User: An isoleucine sits among charged residues on a helical face of my target, a bacterial stress-response A/B barrel domain-containing protein. What does an antibody Fv need there?

Target: MIRHILLIAFKAGTQADDIAAVRAAFLDIPARVNGVVAVEWGQNDSPWGRAEGFTHSVLMTFADEAARQRYLPHPDHEALKAIFRPVLDRIIVLDYTLQAKDAVSL

Starting Fv: VH: EVTLKESGPALVKPTQTLTLTCTFSGFSSDDYLFVVGWIRQPPGKALEWLANIIPGDLKLYNPSLKNRLTISKDTSKNQVVLTMTNMDPVDTATYYCARLGAVDKEVWGQGTMVTVSS VL: DIQMTQSPSSLSASVGDRVTITCLASEDIDDDLAWYQQKPGKAPKLLIYAASYLQSGVPSRFSGSGSGTDYTLTISSLQPEDFATYYCQQHYSYPYTFGGGTKVEIK

Co-folded model of the target and the binder:
């Protein structure tokens, strides 16, 4: 399992309908790209004041490295970028491979 | 099968408004991956991107055309419409519409030649 | 605006030659670069997307490479049907822009 984490800041003046279209495109990725097993979308509601202007997050989970490699050039990823890039101001991307020793589940 | 076809006048006088219609089939304007764009090419010259319409009714325009462009979609007719105001002889070109975004599904219309002259 | 500088503007080559066409972006475009082929009187045809990924149905003699600001289209063994004008396009940042084109002529 590989986590793919995005922190998103949209351009000033981006409309709610544009953000909703980006959200819909991200949430449909698991249905279109084999090996993308989960996508989560969140609007930042942190009370800590440390968001640095990032307002939204996407957490995507790949089944394995082969799934991540299929996603990178995938036509549906390209289509997502065509919708996302016009409204994107800044992004931070962090990926990590899940290790059993680095997780605690209750 | 996906198709796009441009329609509009072959001849426009200077200062008039050009209206071009892109009629498409084989995909839906309600698709969240719906991206349709307009590109033009003056005779013997390079391609120039004009406008895209994308989901959420977001409209992107080439700023070099100084608000002369309007793009819209008509979901009931499977059409995307481009309007360009204050036409000039330098706007003489072949105008293409294309389904963009999803590269494996990218399709261009055949193009329509528009001549701007008195 | 991101300017795309394409070179050469034209070239002549023989069948079987290796041909390279370069495209220089005025700033980093993060591999969001496409290569198009256009034959006279026809609409452009997408050859390569994301700098290096071959579109379905495009012959394997076509390849794309590069990163950052410097990108290259290569035809490993030129064929008679490859007579065309080739364009790069960035779609990293608004407004989307094309290179000036490279006309490839067969000797």
């Amino acid at each position: 399992m590989i986590r793919h984490i995005l922190l998103i800041a949209f351009k000033a003046g981006t409309q709610a309908d544009d953000i909703a279209a980006v959200r819909a495109a991200f949430l449909d990725i698991p249905a279109r790209v084999n090996g993308v097993v989960a996508v989560e979308w969140g609007q930042n509601d942190s009370p800590w004041g440390r968001a640095e202007g990032f307002t939204h997050s996407v957490l995507m989970t790949f089944a394995d490295e082969a799934a991540r490699q299929r996603y990178l050039p995938h036509p549906d990823h390209e289509a997502l970028k065509a919708i996302f890039r016009p409204v994107l101001d800044r992004i931070i991307v962090l990926d990590y491979t899940l290790q059993a020793k680095d997780a605690v589940s209750l | 099968e996906v198709t796009l076809k441009e329609s509009g006048p072959a001849l426009v006088k200077p200062t008039q408004t050009l209206t071009l219609t892109c009629t498409f089939s084989g995909f839906s304007s309600d698709d969240y991956l719906f991206v349709v764009g307009w590109i033009r090419q003056p005779p013997g010259k390079a391609l120039e991107w004009l406008a895209n319409i994308i989901p959420g009714d977001l409209k992107l325009y080439n700023p070099s055309l100084k608000n002369r462009l309007t793009i819209s979609k008509d979901t009931s007719k499977n059409q995307v419409v481009l309007t360009m105001t204050n036409m000039d002889p330098v706007d003489t070109a072949t105008y293409y519409c294309a389904r963009l975004g999803a590269v494996d599904k990218e399709v261009w219309g055949q193009g329509t030649m528009v001549t701007v002259s008195s | 605006d991101i300017q795309m500088t394409q070179s050469p503007s034209s070239l002549s080559a023989s069948v079987g030659d290796r041909v390279t066409i370069t495209c220089l972006a005025s700033e980093d475009i993060d591999d969001d670069l496409a290569w198009y082929q256009q034959k006279p009187g026809k609409a452009p045809k997408l050859l390569i997307y994301a700098a290096s990924y071959l579109q379905s149905g495009v012959p394997s003699r076509f390849s794309g490479s590069g990163s950052g600001t410097d990108y290259t289209l290569t035809i490993s063994s030129l064929q008679p049907e490859d007579f065309a004008t080739y364009y790069c396009q960035q779609h990293y940042s608004y407004p989307y822009t094309f290179g000036g084109g490279t006309k490839v002529e067969i000797k």

Advisor: Every structure and outcome here is a prediction, untested by experiment. HC and LC mark the antibody's heavy and light chains, each numbered sequentially. Each round modifies the best design so far, the incumbent.

User: The first round is HC Tyr32→Phe + HC Ala102→Pro. The tyrosine lies against target Ala25 and hydrogen-bonds to Asp28 and Arg32; the alanine grazes target Pro75 and Ala79.

Advisor: The pair comes out behind in the prediction, with no reliable placement on the target. Phenylalanine lacks the hydroxyl and proline restricts the backbone, so either could be responsible.

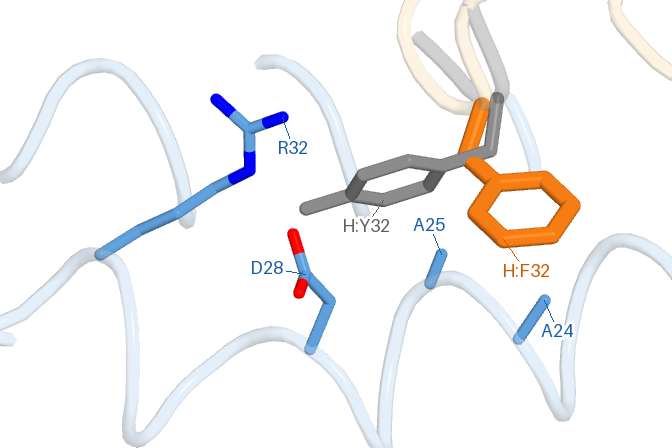
HC Tyr32→Phe is overlaid on the earlier pose near target Asp28 and Arg32, with the old side chain gray, the new orange and target residues blue. In every panel, a dashed line is a polar contact in that particular model; the text follows the consensus of the predictions, so the two can differ.

User: What about LC Tyr49→Asn + LC Tyr96→Met? The first tyrosine touches target Glu78 and hydrogen-bonds to Pro73's backbone; the second brushes target Ala82 and Pro86.

Advisor: This also falls behind, and its pose is uncertain. Asparagine may be too short to replace the ring, though its effect isn't isolated.

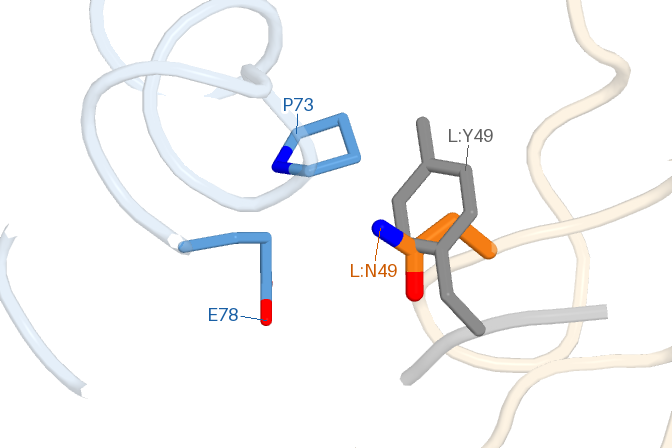
LC Tyr49→Asn is shown beside target Pro73 and Glu78.

User: And HC Gly56→Asp + LC Asp32→Ser? The glycine skims target Asp17, Asp18 and Ala21; the aspartate forms salt bridges with target Lys81 and Arg85, near Glu78.

Advisor: The prediction puts it behind, without a dependable pose. Adding an acid near target acids could hurt, as could removing the salt bridges.

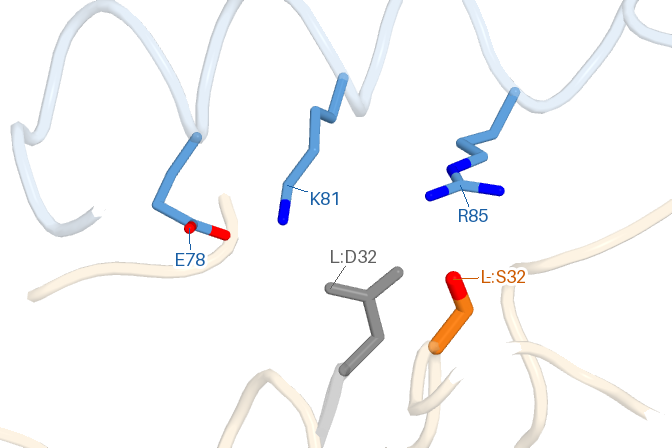
LC Asp32→Ser appears with target Glu78, Lys81 and Arg85.

User: Next is HC Asp104→Asn + LC Asp32→Gly, replacing an aspartate against target Pro75 and that same bridging aspartate.

Advisor: It comes out behind, so the start remains the incumbent. No trustworthy pose emerges, but the lost LC charge is again a suspect.

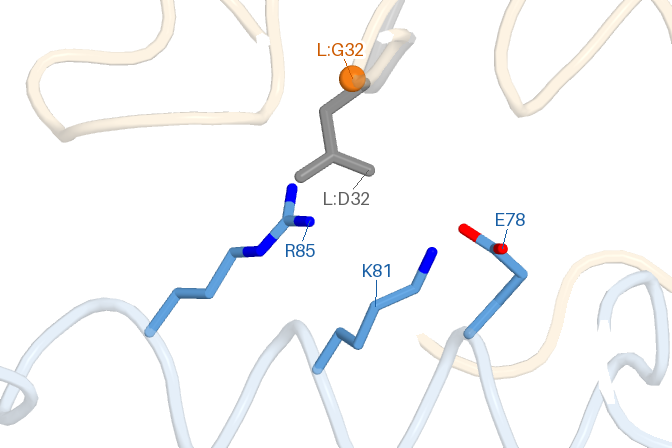
Target Glu78, Lys81 and Arg85 are drawn around LC Asp32→Gly.

User: How does HC Ile54→Leu fare? This CDR-H2 isoleucine rests on target Ile83.

Advisor: It comes out far ahead in the prediction and becomes the incumbent. The leucine meets target Pro86, while HC Leu33 gains target Ile83 and HC Pro55 gains target Ala21. Moving the side chain's branch point probably lets neighboring nonpolar groups fit better.

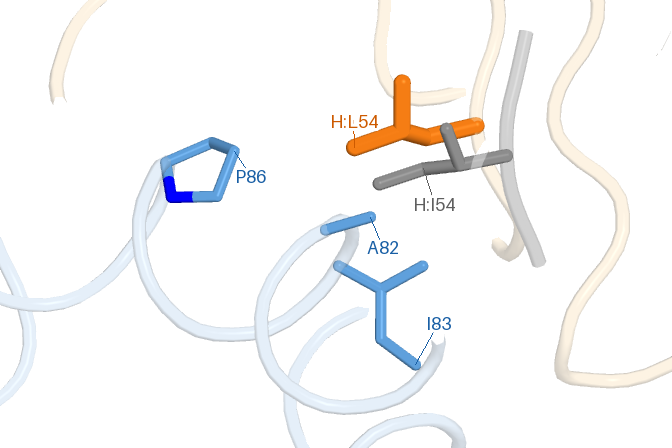
HC Ile54→Leu is shown with target Ala82, Ile83 and Pro86.

User: Then HC Leu54→Trp + LC Tyr92→Leu? The old residues contact target Pro86 and Arg85, respectively.

Advisor: That lands far behind, with no convincing pose. Tryptophan may be too bulky here, although losing the LC ring could also matter.

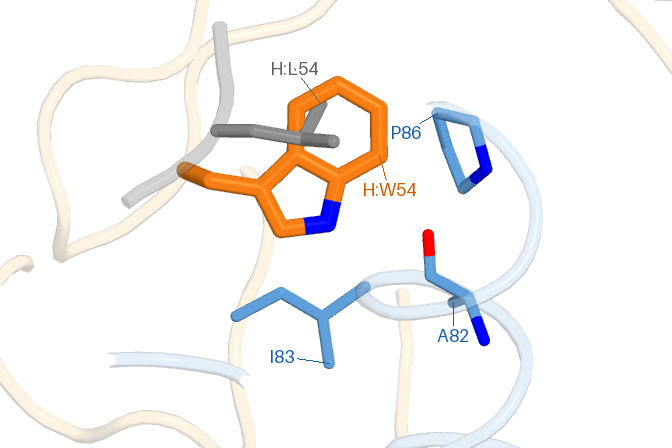
HC Leu54→Trp appears beside target Ala82, Ile83 and Pro86.

User: What of LC Ala50→Lys, in CDR-L2, where alanine only just reaches target Glu78?

Advisor: The two designs come out about level, and the incumbent stays. Lysine approaches the like charge of target Lys81, and LC Tyr49 loses its hydrogen bond to target Pro73. The contacts don't explain why this costs so little.

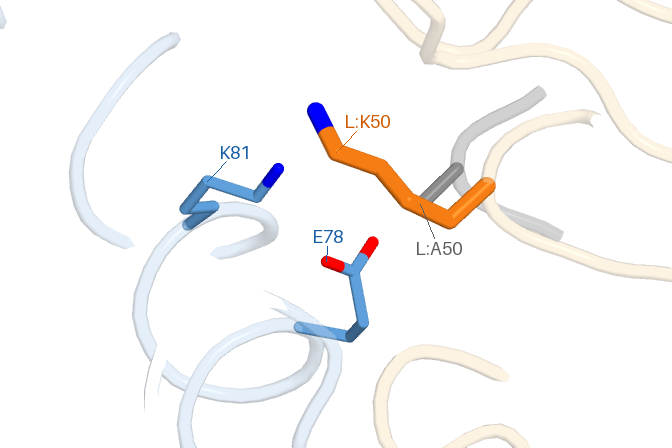
LC Ala50→Lys is drawn with target Glu78 and Lys81.

User: Consider HC Leu58→Val + HC Asp104→Thr. The leucine leans on target Asp18, the aspartate on target Pro75.

Advisor: The variant falls far behind and cannot be placed reliably. Both replacements branch next to the backbone, which might distort their loops, and valine has less reach than leucine.

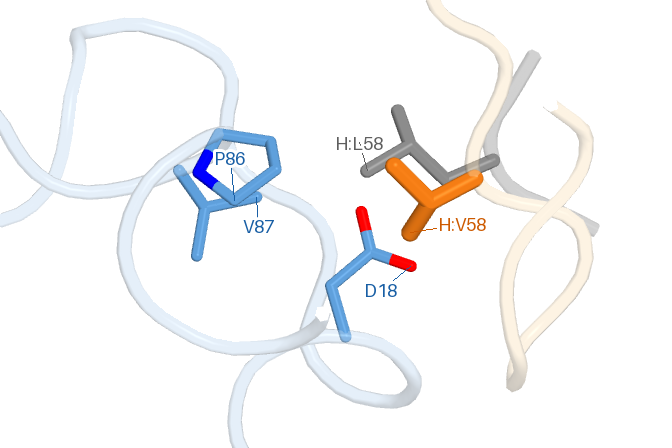
HC Leu58→Val appears near target Asp18, Pro86 and Val87.

User: And HC Tyr32→Thr + LC Tyr92→Lys? The HC tyrosine now covers target Ala21, Ala24 and Ala25 and hydrogen-bonds to Asp28; the LC tyrosine lies against target Arg85.

Advisor: This pair comes out ahead, and both substitutions carry forward. Threonine touches target Ala24 and hydrogen-bonds to Asp28 and Arg32, while lysine only grazes target Arg85. HC Asp31 gains a salt bridge to target Arg32, and HC Leu33 reaches target Arg32 and Asp76, though the contacts of HC Leu54 with target Pro86 and HC Pro55 with target Ala21 disappear. A smaller residue may let CDR-H1 settle closer, but neither substitution is isolated.

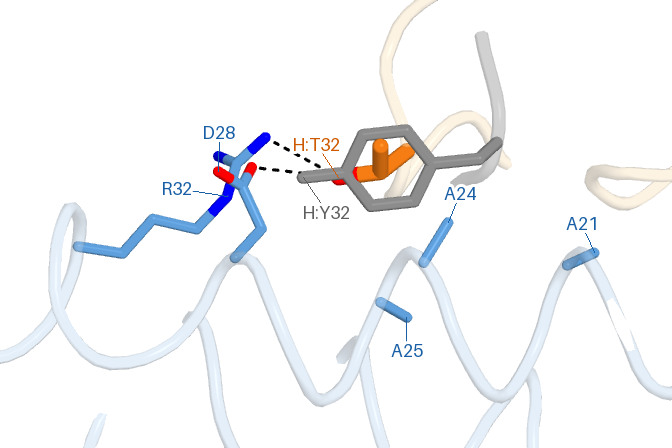
HC Tyr32→Thr is shown with target Ala24, Asp28 and Arg32.

User: What happens with LC His91→Tyr? This CDR-L3 histidine makes faint contact with target Arg85.

Advisor: The prediction places it far behind. Tyrosine hydrogen-bonds to target Glu78, and HC Gly101 gains a backbone hydrogen bond to target Ala79, so the contacts leave the loss unexplained.

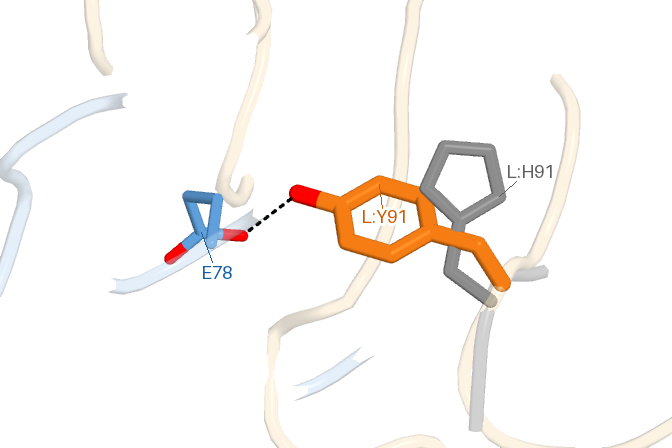
LC His91→Tyr appears beside target Glu78.

User: How about LC Tyr49→Trp + LC Tyr96→Phe? The former hydrogen-bonds to target Pro73 and touches Glu78; the latter skims target Pro86.

Advisor: Together they come out far behind. Tryptophan spreads over target Pro73, Pro75 and Glu78 without the hydrogen bond, and phenylalanine has no consistent contact. Extra bulk or either missing hydroxyl might be the cause.

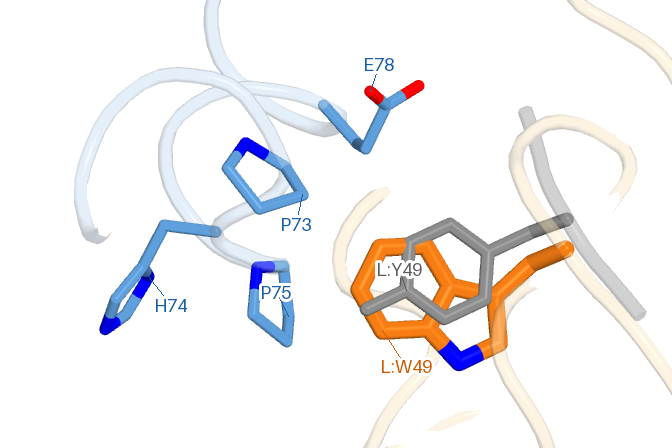
LC Tyr49→Trp is drawn with target Pro73, Pro75 and Glu78.

User: And HC Pro55→Gln, where proline sits against target Ile83?

Advisor: It ends up far behind. Glutamine merely brushes target Ala21, and HC Val35 also loses target Ile83, although HC Leu54 picks it up. Proline's rigid, nonpolar ring probably helps organize this patch.

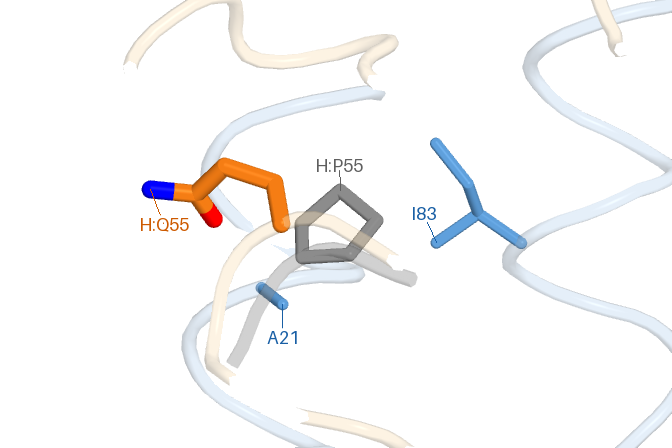
HC Pro55→Gln is shown near target Ala21 and Ile83.

User: Take HC Leu58→Arg + LC Asp32→Glu. The leucine touches target Asp18 and Val87; the aspartate bridges target Lys81 and Arg85.

Advisor: This comes out behind in the prediction. Those contacts all survive, arginine adds a hydrogen bond to target Ile83's backbone, and glutamate presses against target Arg85. The contacts offer no clear reason, though longer, more flexible side chains may cost more to hold still.

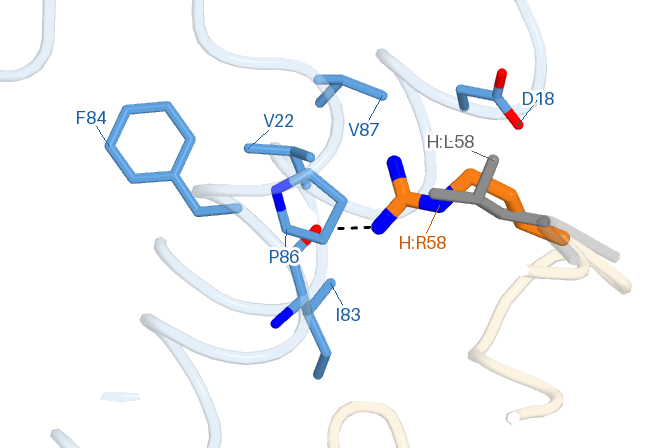
HC Leu58→Arg appears among target Asp18, Ile83 and Val87.

User: What does HC Thr32→Pro do? Threonine touches target Ala24 and hydrogen-bonds to Asp28 and Arg32.

Advisor: It finishes roughly level and isn't kept. Proline rests on target Ala24 and Asp28 without those hydrogen bonds, suggesting that compactness matters more here than a hydroxyl.

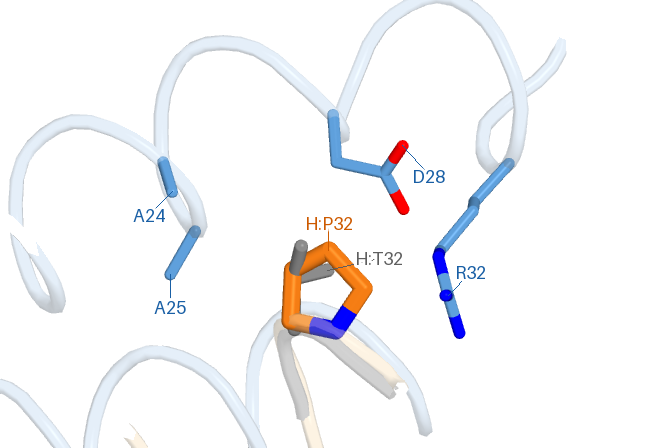
HC Thr32→Pro is drawn beside target Ala24, Asp28 and Arg32.

User: Next, HC Leu60→Phe + LC Ala50→Arg? The leucine contacts target Pro86, and the alanine grazes target Glu78.

Advisor: The pair drops far behind. Phenylalanine keeps target Pro86, while arginine lies on target Glu78 near Lys81 and Arg85, and LC Asp32 loses its bridge to target Lys81. Repulsion is plausible, but lysine is tolerated at this position, so arginine's size or the phenylalanine may matter.

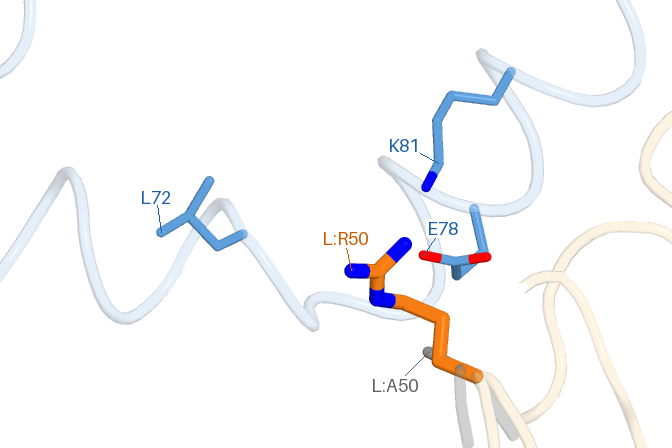
LC Ala50→Arg is shown with target Glu78 and Lys81.

User: And HC Pro55→Gly + HC Gly101→Asn? The proline meets target Ile83; the CDR-H3 glycine lightly touches target Pro75, Glu78, Ala79 and Ala82.

Advisor: In the prediction, this is far behind. Asparagine touches target Ala82 and makes a backbone hydrogen bond to Ala79, but the new glycine and HC Val35 both miss target Ile83. That echoes the glutamine round, so losing proline probably contributes.

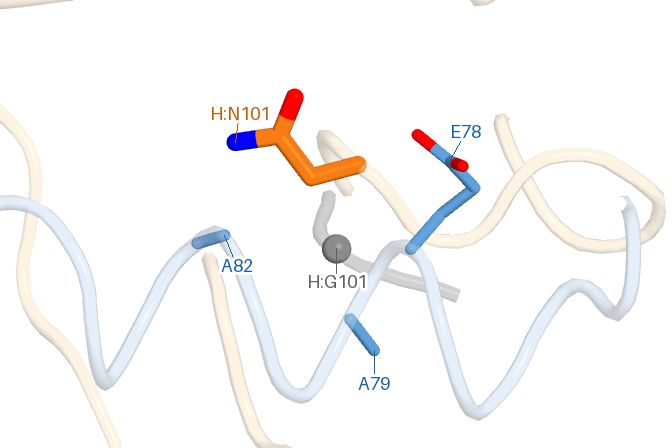
HC Gly101→Asn appears with target Glu78, Ala79 and Ala82.

User: What about HC Ala102→Ser + HC Val103→Phe? The alanine skims target Pro75, Asp76 and Ala79; the valine rests on target Pro75 and Glu78.

Advisor: It comes out ahead and takes over as incumbent. Serine hydrogen-bonds to target Asp76 and phenylalanine lies against target Glu78, while LC Tyr49 gives up target Glu78 and its bond to Pro73. A hydroxyl suits a carboxylate, and a ring can cover glutamate's nonpolar stem, so either may help.

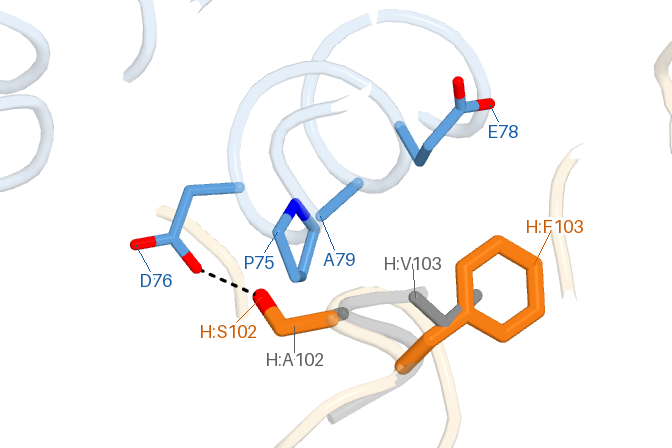
HC Ala102→Ser + HC Val103→Phe is shown with target Pro75, Asp76 and Glu78.

User: And LC Asp32→Tyr, replacing the CDR-L1 aspartate that bridges target Lys81 and Arg85?

Advisor: That comes out behind. The ring touches both target residues but cannot form salt bridges, which suggests that they favor a negative partner.

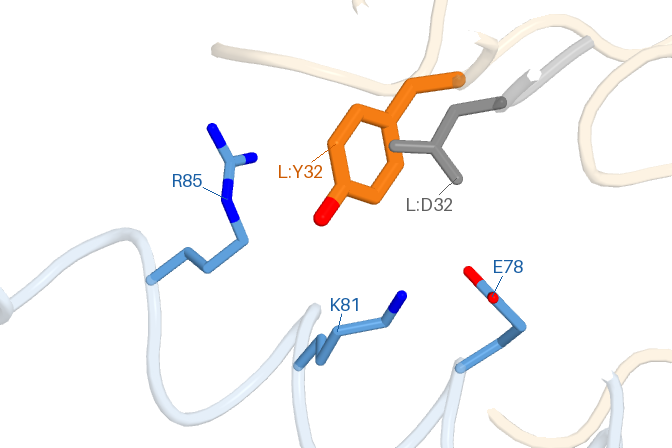
LC Asp32→Tyr is drawn beside target Glu78, Lys81 and Arg85.

User: Which design is best overall?

Advisor: The incumbent carrying HC Tyr32→Thr + HC Ile54→Leu + HC Ala102→Ser + HC Val103→Phe + LC Tyr92→Lys. It comes out far ahead of the start, with a confidently predicted interface.

Its sequence: VH: EVTLKESGPALVKPTQTLTLTCTFSGFSSDDTLFVVGWIRQPPGKALEWLANILPGDLKLYNPSLKNRLTISKDTSKNQVVLTMTNMDPVDTATYYCARLGSFDKEVWGQGTMVTVSS VL: DIQMTQSPSSLSASVGDRVTITCLASEDIDDDLAWYQQKPGKAPKLLIYAASYLQSGVPSRFSGSGSGTDYTLTISSLQPEDFATYYCQQHKSYPYTFGGGTKVEIK

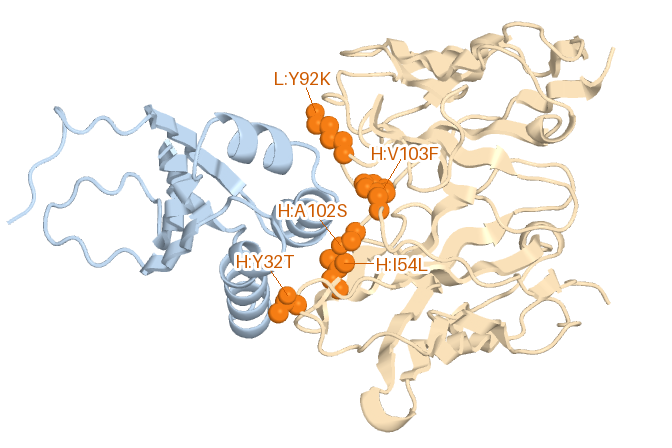
The whole complex shows the target in pale blue and the Fv in pale orange, with substituted side chains as orange spheres.

User: So what does this target want from a binder?

Advisor: The predictions favor moderately sized nonpolar side chains around target Ile83, Pro86 and Val87, supplied by HC Leu33, Val35, Pro55, Leu58 and Leu60. HC Leu54 is the only isolated improvement, and may shape this patch despite making no firm target contact in the best design.

Around that center, they favor matched polar partners: LC Asp32 for target Lys81 and Arg85, and HC Asp31 for target Arg32, with a compact neighbor such as HC Thr32. In CDR-H3, a small hydrogen-bond donor facing target Asp76 and a ring against target Glu78, HC Ser102 and Phe103, are favored as a pair.

They disfavor replacing HC Pro55 or LC Asp32 and enlarging LC His91 to tyrosine. Paired substitutions also cast doubt on tryptophan at HC position 54 and on replacing HC Leu58 or LC Tyr49. An added hydrogen bond alone does not promise better predicted binding.